# Nanobody substitutions against the nickel-type superoxide dismutase maturation protease

The target was the bacterial nickel-type superoxide dismutase maturation protease.

Target sequence: MRWFSSYRLHGHSLAPRLPQHSLIISMRWPSRWRLTPGATVVVEHPRLGQLVKRLHRIDDNGRLWLRGEHPDGLSSEQMGPVSRQCIKGRVVFSVAATPSSHQLRHGA

Starting nanobody, numbered sequentially along the chain: DVQLVESGGGLVQPGGSLRLSCAASGFTFSIYSMGWFRQAPGKEREFIGAITNSGSYTFYAVSVKGRFTISRDNSKNTLYLQMNSLRPEDTAVYYCAAEDPSRGPDPETQYWGQGTLVTVSS

Backbone model:
């Protein structure tokens, strides 16, 4: 498993900070490393597949609740919590897409 | 007061080589993962590659893999980019970036240098 991965964002759940087609670079985040609310994470969600979301909170049972940043996206309750093992990486670098050009889009 | 200062840019012919440095201050360099990015005029900033805090793992964009090498010297607080087999399309302003993995909520943990210009022209 590589320590770093790159993705082009699909969808709008992290807009306006990270619009669709923004570049993100994630790094592997072993379970023993601290992961705090507010971090942007790459998740292999058991029901929804691969997602890039913000960690909203960690509940008393140690489950992680996710959130998008756009009001039209899925709520934390709709996504439901995930276990720490579902976190495939933490976003460590990003370059926000430029909204001014009309170009072909790539899905993640 | 975090500062990242790139240097080593200049004019170089196609097929040539150049080594960039990124001098870091204002933070404990050895705990940060580091990255190199570039931006050509009129284009969006492009990821080149990254290196872990210890230097044990690197990652490269397809466009530069095999030609560029990222390294770091934690005793000198310096990140390096060795660029070989340079092409005109490598012409850009090159930036280093740092991410602090120990900080909490992190909407703006990315630090950037001011950049150094590399021009590859025959």
């Amino acid at each position: 498993m590589r320590w770093f991965s790159s993705y082009r964002l699909h969808g709008h759940s992290l807009a306006p900070r990270l619009p669709q087609h923004s570049l993100i670079i994630s790094m592997r985040w072993p379970s023993r490393w601290r992961l705090t609310p507010g971090a942007t994470v790459v998740v292999e969600h058991p029901r929804l597949g691969q997602l890039v979301k913000r960690l909203h909170r960690i509940d008393d049972n140690g489950r992680l609740w996710l959130r998008g940043e756009h009001p039209d996206g899925l709520s934390s309750e709709q996504m439901g919590p995930v276990s720490r093992q579902c976190i495939k990486g933490r976003v460590v670098f990003s370059v926000a897409a430029t909204p001014s050009s009309h170009q072909l889009r790539h899905g993640a | 007061d975090v500062q990242l200062v790139e240097s080593g840019g200049g004019l170089v012919q196609p097929g040539g080589s150049l080594r960039l440095s990124c001098a870091a201050s204002g933070f404990t360099f050895s705990i940060y993962s580091m990255g190199w990015f570039r931006q050509a005029p009129g284009k969006e900033r492009e990821f080149i590659g990254a290196i872990t805090n210890s230097g044990s793992y690197t990652f490269y964009a397809v466009s530069v893999k095999g030609r560029f090498t990222i390294s770091r010297d934690n005793s000198k607080n310096t990140l390096y980019l060795q660029m070989n087999s340079l092409r005109p399309e490598d012409t850009a302003v090159y930036y280093c970036a740092a991410e602090d993995p120990s900080r909490g909520p992190d909407p703006e943990t990315q630090y950037w240098g001011q950049g150094t210009l590399v021009t590859v022209s025959s």

All structures and binding outcomes described here were computed predictions, and none was measured experimentally.

## Gly35Ala+Ala50Phe+Tyr57Val+Asp106Gly

The predicted interface of Gly35Ala+Ala50Phe+Tyr57Val+Asp106Gly was worse than that of the starting design, which remained the baseline. In the binder's CDR2, Ala50 had rested against target Phe4, while Tyr57 had packed against target Trp3 and hydrogen-bonded to it. Valine lacks tyrosine's ring and hydroxyl, and Phe50 may have been too large, but the mutant could not be placed reliably enough to check either idea.

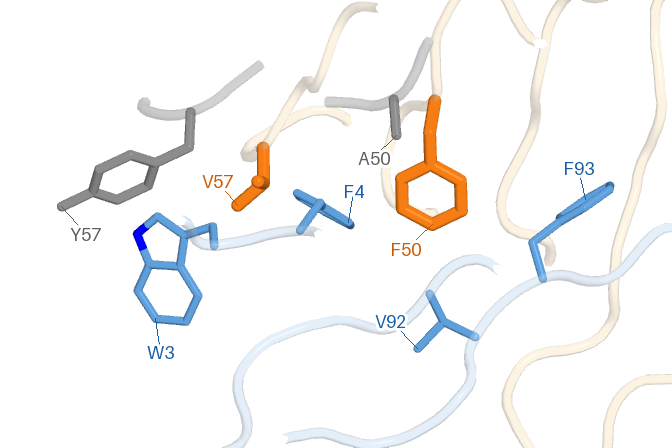
Ala50Phe and Tyr57Val near target Trp3 and Phe4, with old side chains gray, new ones orange and target residues blue. Only one of the repeated predictions is pictured each time, with dashes for its possible hydrogen bonds; some don't hold up in repeat predictions, and the text doesn't count them.

## Ser33Tyr+Gly35Ala+Pro101Leu+Pro107Phe

The Ser33Tyr+Gly35Ala+Pro101Leu+Pro107Phe mutant was predicted to associate less readily than the baseline. In CDR1, marginal contacts became firmer, with Tyr33 against target Met27 and Phe93, and Ala35 against the same Phe93. In CDR3, Leu101 kept proline's contact with target Trp29 and added Arg90 and Val92, while binder Phe107 found no stable partner. The binder also shifted, suggesting that the extra bulk did not fit its original position.

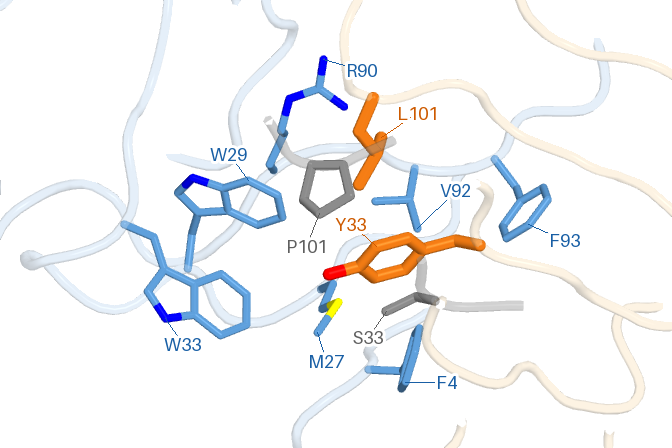
Pro101Leu and Ser33Tyr with target Met27, Trp29, Arg90, Val92 and Phe93.

## Gly35Phe+Ala50Tyr+Ile51Trp+Pro107Glu

Gly35Phe+Ala50Tyr+Ile51Trp+Pro107Glu greatly weakened predicted binding relative to the baseline. Of the replaced residues, only Ala50 had made substantial contact, with target Phe4. No dependable binding mode emerged. Three new aromatic side chains may have crowded the binder or its approach to target Phe4 and Phe93.

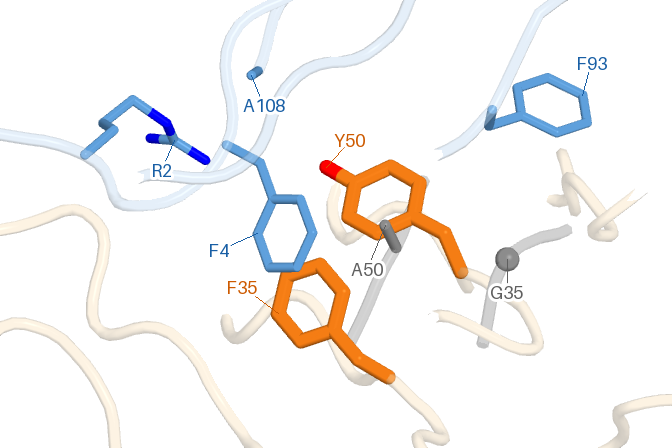
Ala50Tyr and Gly35Phe with target Arg2, Phe4 and Phe93.

## Thr52Trp+Tyr57Asn+Ala97Leu+Ala98Phe

Carrying Thr52Trp+Tyr57Asn+Ala97Leu+Ala98Phe, the binder was severely impaired in predicted binding compared with the baseline. Its Thr52, Tyr57 and Ala97 had lain against target Phe4, Trp3 and Phe93, respectively. The partners of three target rings thus changed at once, a plausible cost, although the new contacts were too uncertain to read.

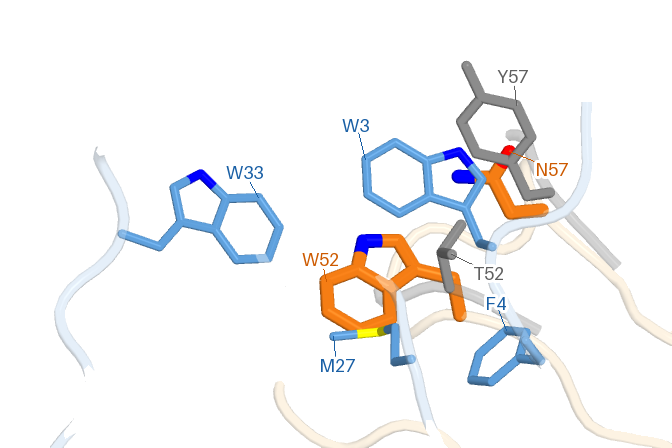
Thr52Trp and Tyr57Asn with target Trp3, Phe4 and Met27.

## Met34Leu+Ala50Phe+Ala97Tyr+Pro101Trp

The modelled interface of Met34Leu+Ala50Phe+Ala97Tyr+Pro101Trp was poorer than the baseline's. Binder Phe50 and Tyr97 kept the alanines' partners, with Phe50 also reaching target Val92. Trp101 retained target Trp29, added Met27 and used its backbone to hydrogen-bond to target Arg90. However, the binder moved, separating its Glu99 from target Val92 and its Phe59 from target Ser5. The larger rings apparently gained contacts at the expense of existing ones.

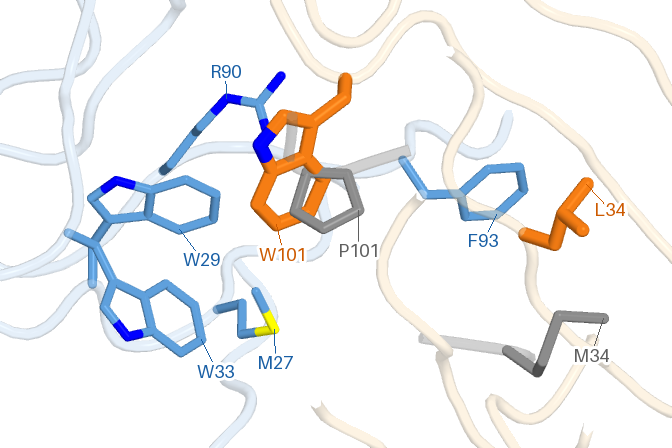
Pro101Trp and Met34Leu with target Met27, Trp29, Arg90 and Phe93.

## Tyr57Leu+Pro105Tyr

The Tyr57Leu+Pro105Tyr mutant was expected to associate far less readily than the baseline. Leucine removed the aromatic, hydrogen-bonding side chain beside target Trp3, and tyrosine replaced a CDR3 proline that had no consistent target contact. Losing the ring or loosening the loop could have mattered, but the complex was too poorly defined to tell.

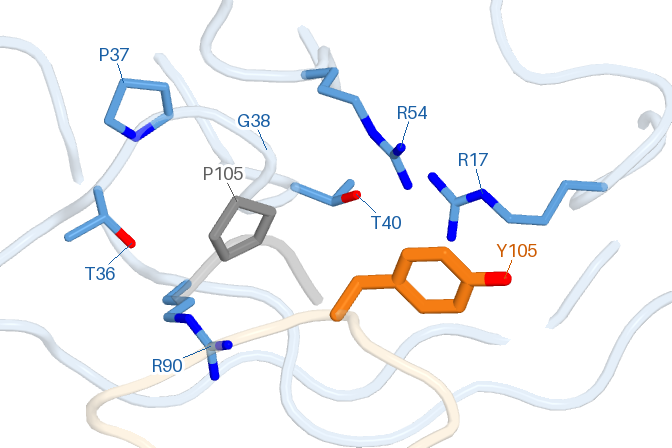
Pro105Tyr, overlaid on the earlier design's pose, with target Thr36, Pro37 and Gly38.

## Ser33Ile+Gly35His+Ile51Gln+Gly104Tyr

Ser33Ile+Gly35His+Ile51Gln+Gly104Tyr sharply weakened computed binding against the baseline. All four original residues had only grazed the target, at Phe4, Met27, Arg90 or Phe93, and the mutant had no reliable placement, so contacts did not explain the result. The two glycines may have provided necessary space or backbone freedom.

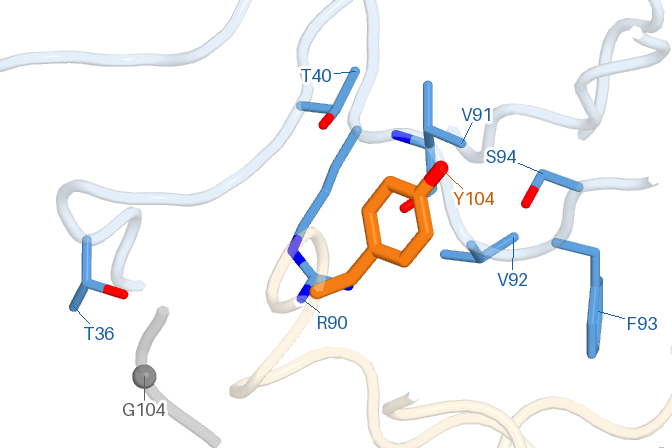
Gly104Tyr, overlaid on the earlier design's pose, with target Thr36, Thr40 and Arg90.

## Pro101Gly+Ser102Arg

Carrying Pro101Gly+Ser102Arg, the binder improved on the baseline in predicted binding, and both substitutions were carried forward. Packing against target Trp29 passed along CDR3 from Pro101 to Arg102, whereas Ser102 had only brushed target Arg34. Binder Phe59 lost target Ser5. Arginine's long, cationic side chain suits a tryptophan ring, and glycine may have let the loop present it, but neither substitution was tested alone.

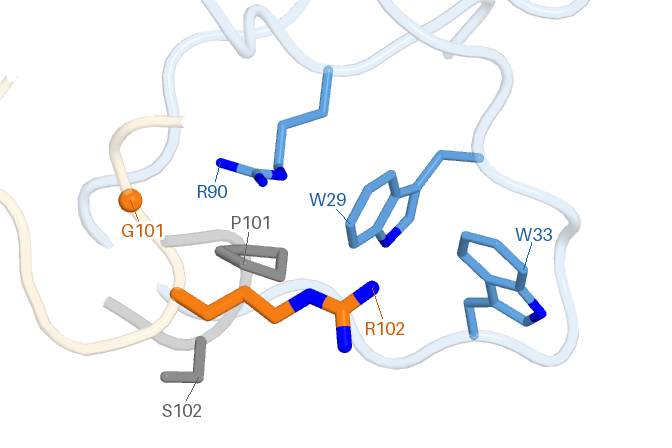
Ser102Arg and Pro101Gly with target Trp29, Trp33 and Arg90, the old binder overlaid on the new pose.

## Tyr57Glu+Glu99Leu+Arg102Tyr+Pro107Ser

The predicted interface of Tyr57Glu+Glu99Leu+Arg102Tyr+Pro107Ser was far worse than that of the new baseline. Glu57 still met target Trp3, and Leu99 added target Phe4 to Val92 and Phe93. However, Tyr102 gave up target Trp29, Ser107 gave up target Arg17, and the backbone of binder Asp100 lost its hydrogen bond to target Arg90. These CDR3 losses may have outweighed the added hydrophobic contact.

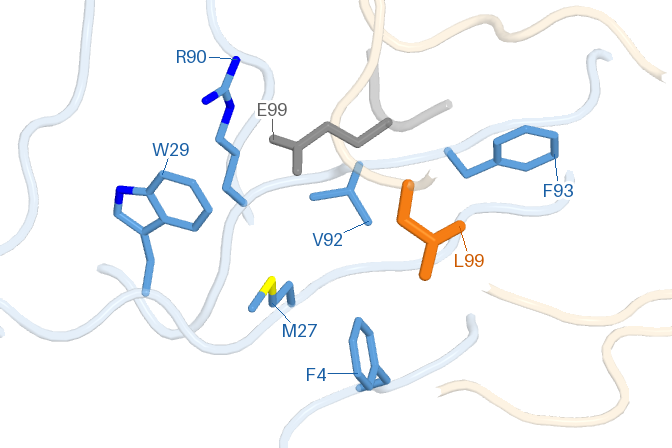
Glu99Leu with target Phe4, Val92 and Phe93.

## Ser33Tyr+Ala50Tyr+Ala97Trp+Asp100Ile

The Ser33Tyr+Ala50Tyr+Ala97Trp+Asp100Ile mutant was predicted to associate much less readily than the baseline. Binder Ser33 and Ala50 had sat against target Phe4, and Ala97 against target Phe93, while the Asp100 backbone had hydrogen-bonded to target Arg90 and Val92. No trustworthy complex emerged, possibly because three large rings were placed where small side chains already reached the target.

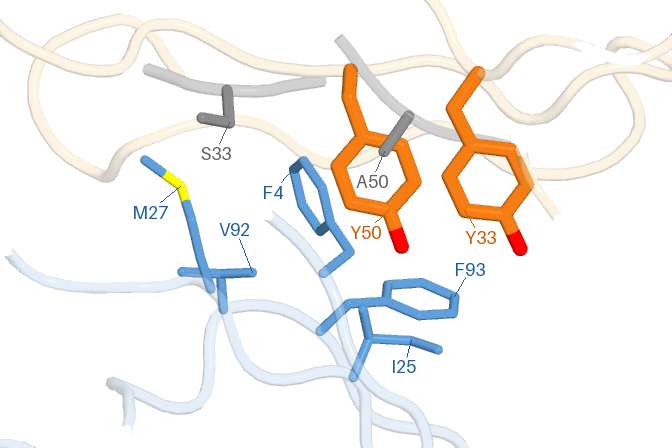
Ala50Tyr and Ser33Tyr with target Phe4, Ile25, Met27 and Phe93.

## Ser33Val+Ser54Arg+Glu99Phe+Glu108Thr

Ser33Val+Ser54Arg+Glu99Phe+Glu108Thr strengthened predicted binding, and this mutant became the baseline. Val33 extended serine's contact with target Phe4 to Met27 and Phe93. Binder Phe99 kept target Val92 and Phe93 and added Trp29 and Arg90. Binder positions 54 and 108 had no lasting contact before or after. Fuller coverage of this largely hydrophobic patch may have offset the losses, which included the salt bridge from binder Glu44 to target Arg8.

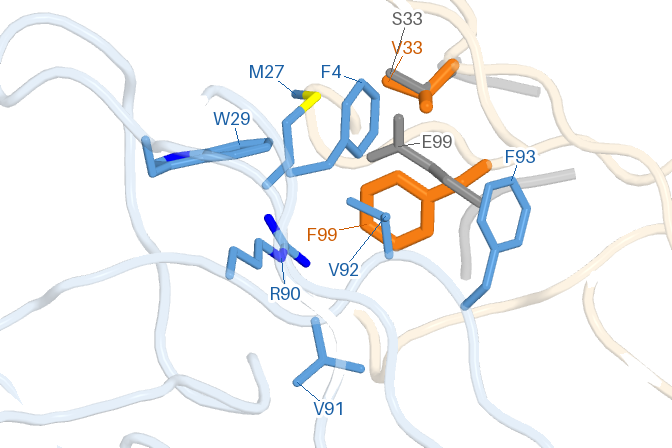
Glu99Phe and Ser33Val with target Phe4, Met27, Trp29, Val92 and Phe93.

## Met34Phe+Phe99Asn+Asp100Arg+Thr109Pro

With Met34Phe+Phe99Asn+Asp100Arg+Thr109Pro, the binder surpassed the baseline in predicted binding, and all four substitutions were kept. Asn99 surrendered most of phenylalanine's packing but stayed against target Val92 and hydrogen-bonded to its backbone. Arg100 made a backbone hydrogen bond to target Arg90, while binder Phe34 and Pro109 made little or no contact.

Binder Arg102 now lay against target Trp33, despite the like charge of target Arg32 nearby. Polar pairing with the target strand and a stiffer CDR3 could both have helped, though their contributions were not separable.

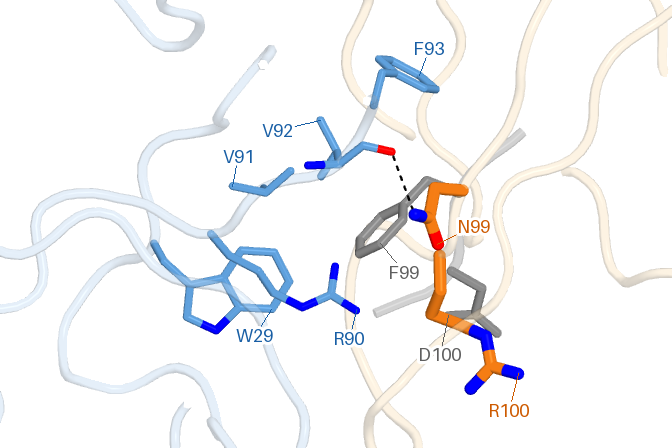
Phe99Asn and Asp100Arg with target Arg90, Val91, Val92 and Phe93.

## Ile51Leu+Ala97Ile+Asp106Leu+Gln110Ser

The computed interface of Ile51Leu+Ala97Ile+Asp106Leu+Gln110Ser was much poorer than the baseline's. By this stage, binder Asp106 formed a salt bridge with target Arg90 and hydrogen bonds with target Thr36, and Gln110 hydrogen-bonded to target Ser94. Leucine cannot reproduce a carboxylate's interactions, and serine has less reach than glutamine. Either might have contributed, but the mutant's placement was unresolved.

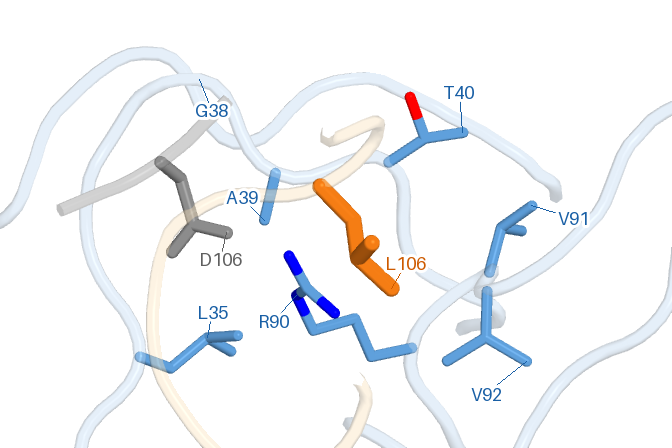
Asp106Leu, overlaid on the earlier design's pose, with target Gly38, Ala39 and Arg90.

## Ala50Ile+Pro105Leu+Asp106Tyr+Thr108Asp

The Ala50Ile+Pro105Leu+Asp106Tyr+Thr108Asp mutant was expected to associate far less readily than the baseline. It replaced two partners of target Arg90, the salt-bridging Asp106 and the hydrogen-bonding Thr108, and enlarged the alanine facing target Phe4. No credible binding mode was found, and the new acid at binder position 108 did not rescue the combination.

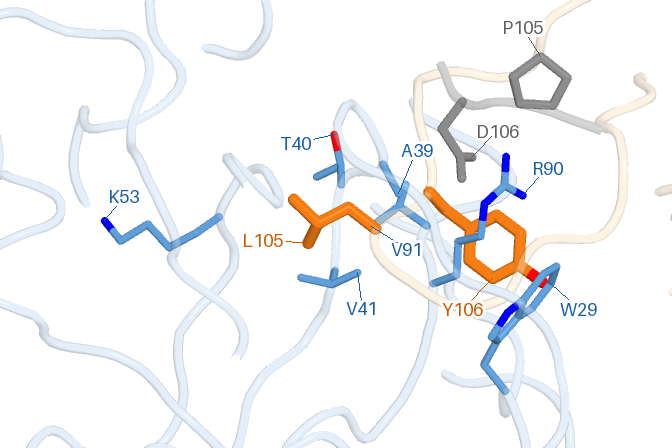
Asp106Tyr and Pro105Leu, overlaid on the earlier design's pose, with target Ala39, Thr40 and Arg90.

## Phe34Trp+Phe59Trp+Pro107Tyr+Gln110Tyr

Phe34Trp+Phe59Trp+Pro107Tyr+Gln110Tyr weakened modelled binding relative to the baseline. Tyr110 gained packing against target Phe93 and still hydrogen-bonded to Ser94, though no longer to its backbone. Trp59 lost target Arg2, and Tyr107 lost target Gly38. The binder shifted, perhaps to accommodate the larger rings, and its Arg100 and Arg102 let go of target Arg90 and Trp33.

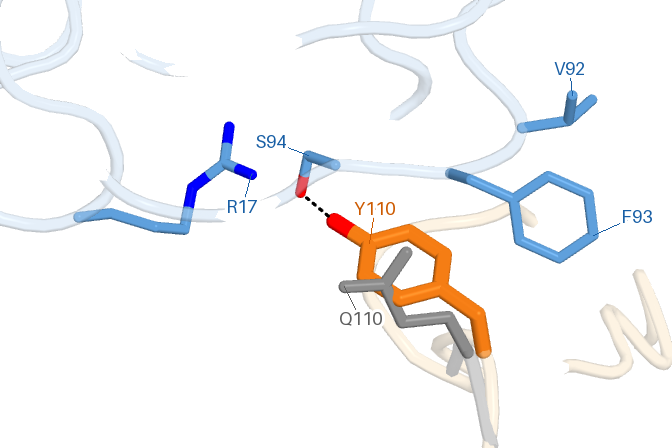
Gln110Tyr with target Val92, Phe93 and Ser94.

## Phe34Met+Gly101Asp+Arg102Ser+Thr108Ala

Carrying Phe34Met+Gly101Asp+Arg102Ser+Thr108Ala, the binder fell far below the baseline in predicted binding. Asp101 only skimmed target Trp29 and Arg90, Ser102 met target Trp29 in place of Trp33, and Ala108 lacked the hydroxyl to bond with target Arg90. The unchanged binder Asp106 exchanged its hydrogen bonds to target Thr36 for bonds to Thr40, suggesting a less favorable seating of CDR3.

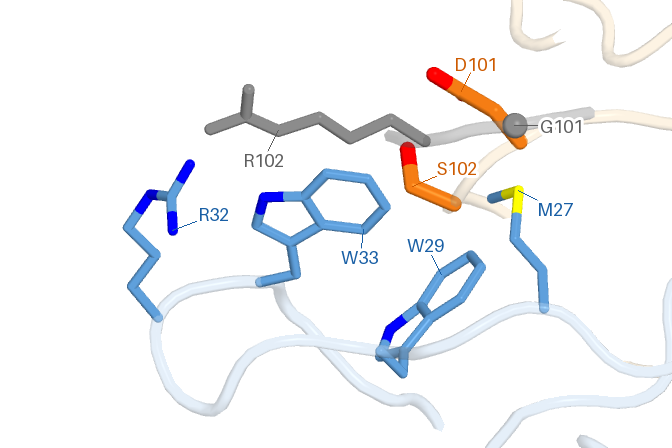
Arg102Ser and Gly101Asp with target Trp29, Arg32 and Trp33.

## Gly35Leu+Thr52Leu+Gly101Ile+Thr108Ile

The predicted interface of Gly35Leu+Thr52Leu+Gly101Ile+Thr108Ile was worse than the baseline's. Hydrophobic contact grew: Leu35 reached target Ile25 and Phe93, Leu52 added target Met27, and Ile101 settled among target Met27, Trp29, Trp33 and Val92. Yet the binder moved, and the hydrogen bonds from its positions 100 and 108 to target Arg90 disappeared. The packing apparently did not compensate.

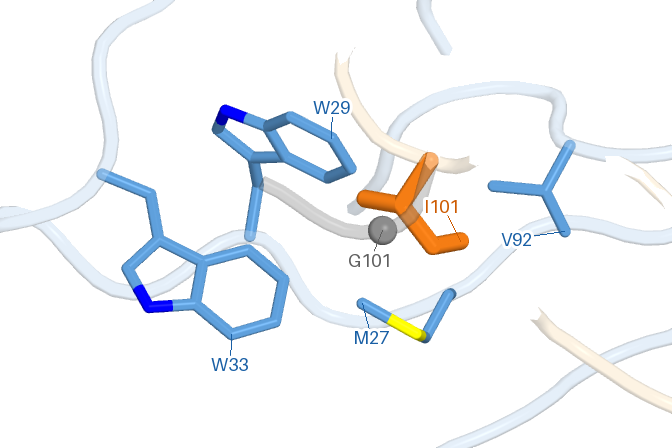
Gly101Ile with target Met27, Trp29, Trp33 and Val92.

## Phe34Met+Asn99Asp+Arg102Asp+Pro105Gly

The Phe34Met+Asn99Asp+Arg102Asp+Pro105Gly mutant was predicted to associate much less readily than the baseline. Asp99 gained a salt bridge with target Arg90 but lost asparagine's hydrogen bond to the target Val92 backbone. Asp102 removed the like-charge pairing with target Arg32, along with the packing against Trp33. Binder Asp106 also lost part of its hold on target Thr36 and Gly38, possibly because Gly105 loosened the loop.

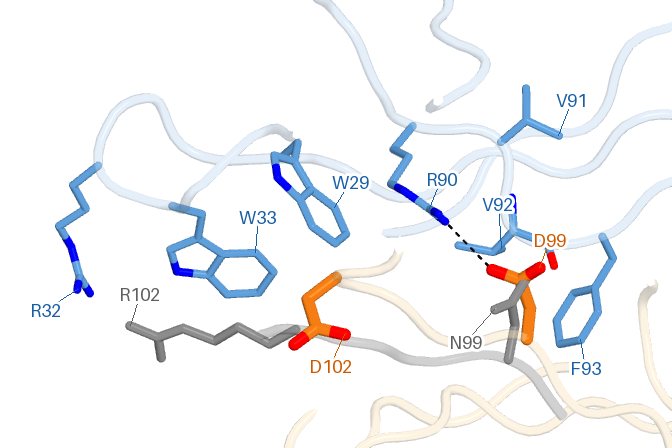
Asn99Asp and Arg102Asp with target Arg32, Trp33, Arg90 and Val92.

## The final design and what the target favored

The best design was the baseline established by Met34Phe+Phe99Asn+Asp100Arg+Thr109Pro. It differed from the start by Ser33Val+Met34Phe+Ser54Arg+Glu99Asn+Asp100Arg+Pro101Gly+Ser102Arg+Glu108Thr+Thr109Pro, and its confidently modelled interface was predicted to be far better.

Final sequence: DVQLVESGGGLVQPGGSLRLSCAASGFTFSIYVFGWFRQAPGKEREFIGAITNRGSYTFYAVSVKGRFTISRDNSKNTLYLQMNSLRPEDTAVYYCAANRGRRGPDPTPQYWGQGTLVTVSS

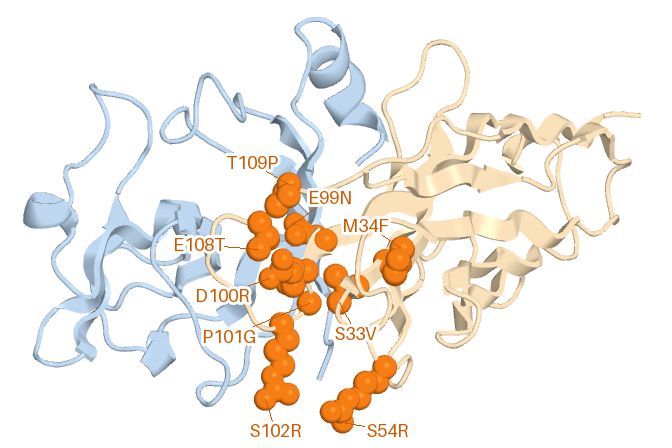
The final complex, with the target pale blue, the binder pale orange and side chains that differ from the start as orange spheres.

The predictions favored compact side chains against the target's phenylalanines: binder Val33 and Ala97 on target Phe93, and binder Ala50 and Thr52 on target Phe4. The binder's existing aromatics completed this surface, with Tyr57 and Phe59 covering target Arg2 to Phe4, and framework Phe37, Phe47 and Trp112 covering target Ile25, Phe93 and Val95. Framework Glu44 supplied an acid for target Arg8.

In CDR3, they favored mainly polar contacts: an amide at 99 for the target Val92 backbone, aspartate at 106 for target Thr36 and Arg90, and glutamine at 110 for target Ser94. Binder Thr108 and the Arg100 backbone also held target Arg90, while a flexible Gly101 preceded the long Arg102 that reached target Trp33.

They disfavored every mutant that enlarged binder Gly35, Ala50 or Ala97, replaced Tyr57 or Asp106, or put aspartate at 101 or 102, although these substitutions always came with others. Added bulk that shifted the binder consistently lowered predicted binding, even when it created new contacts.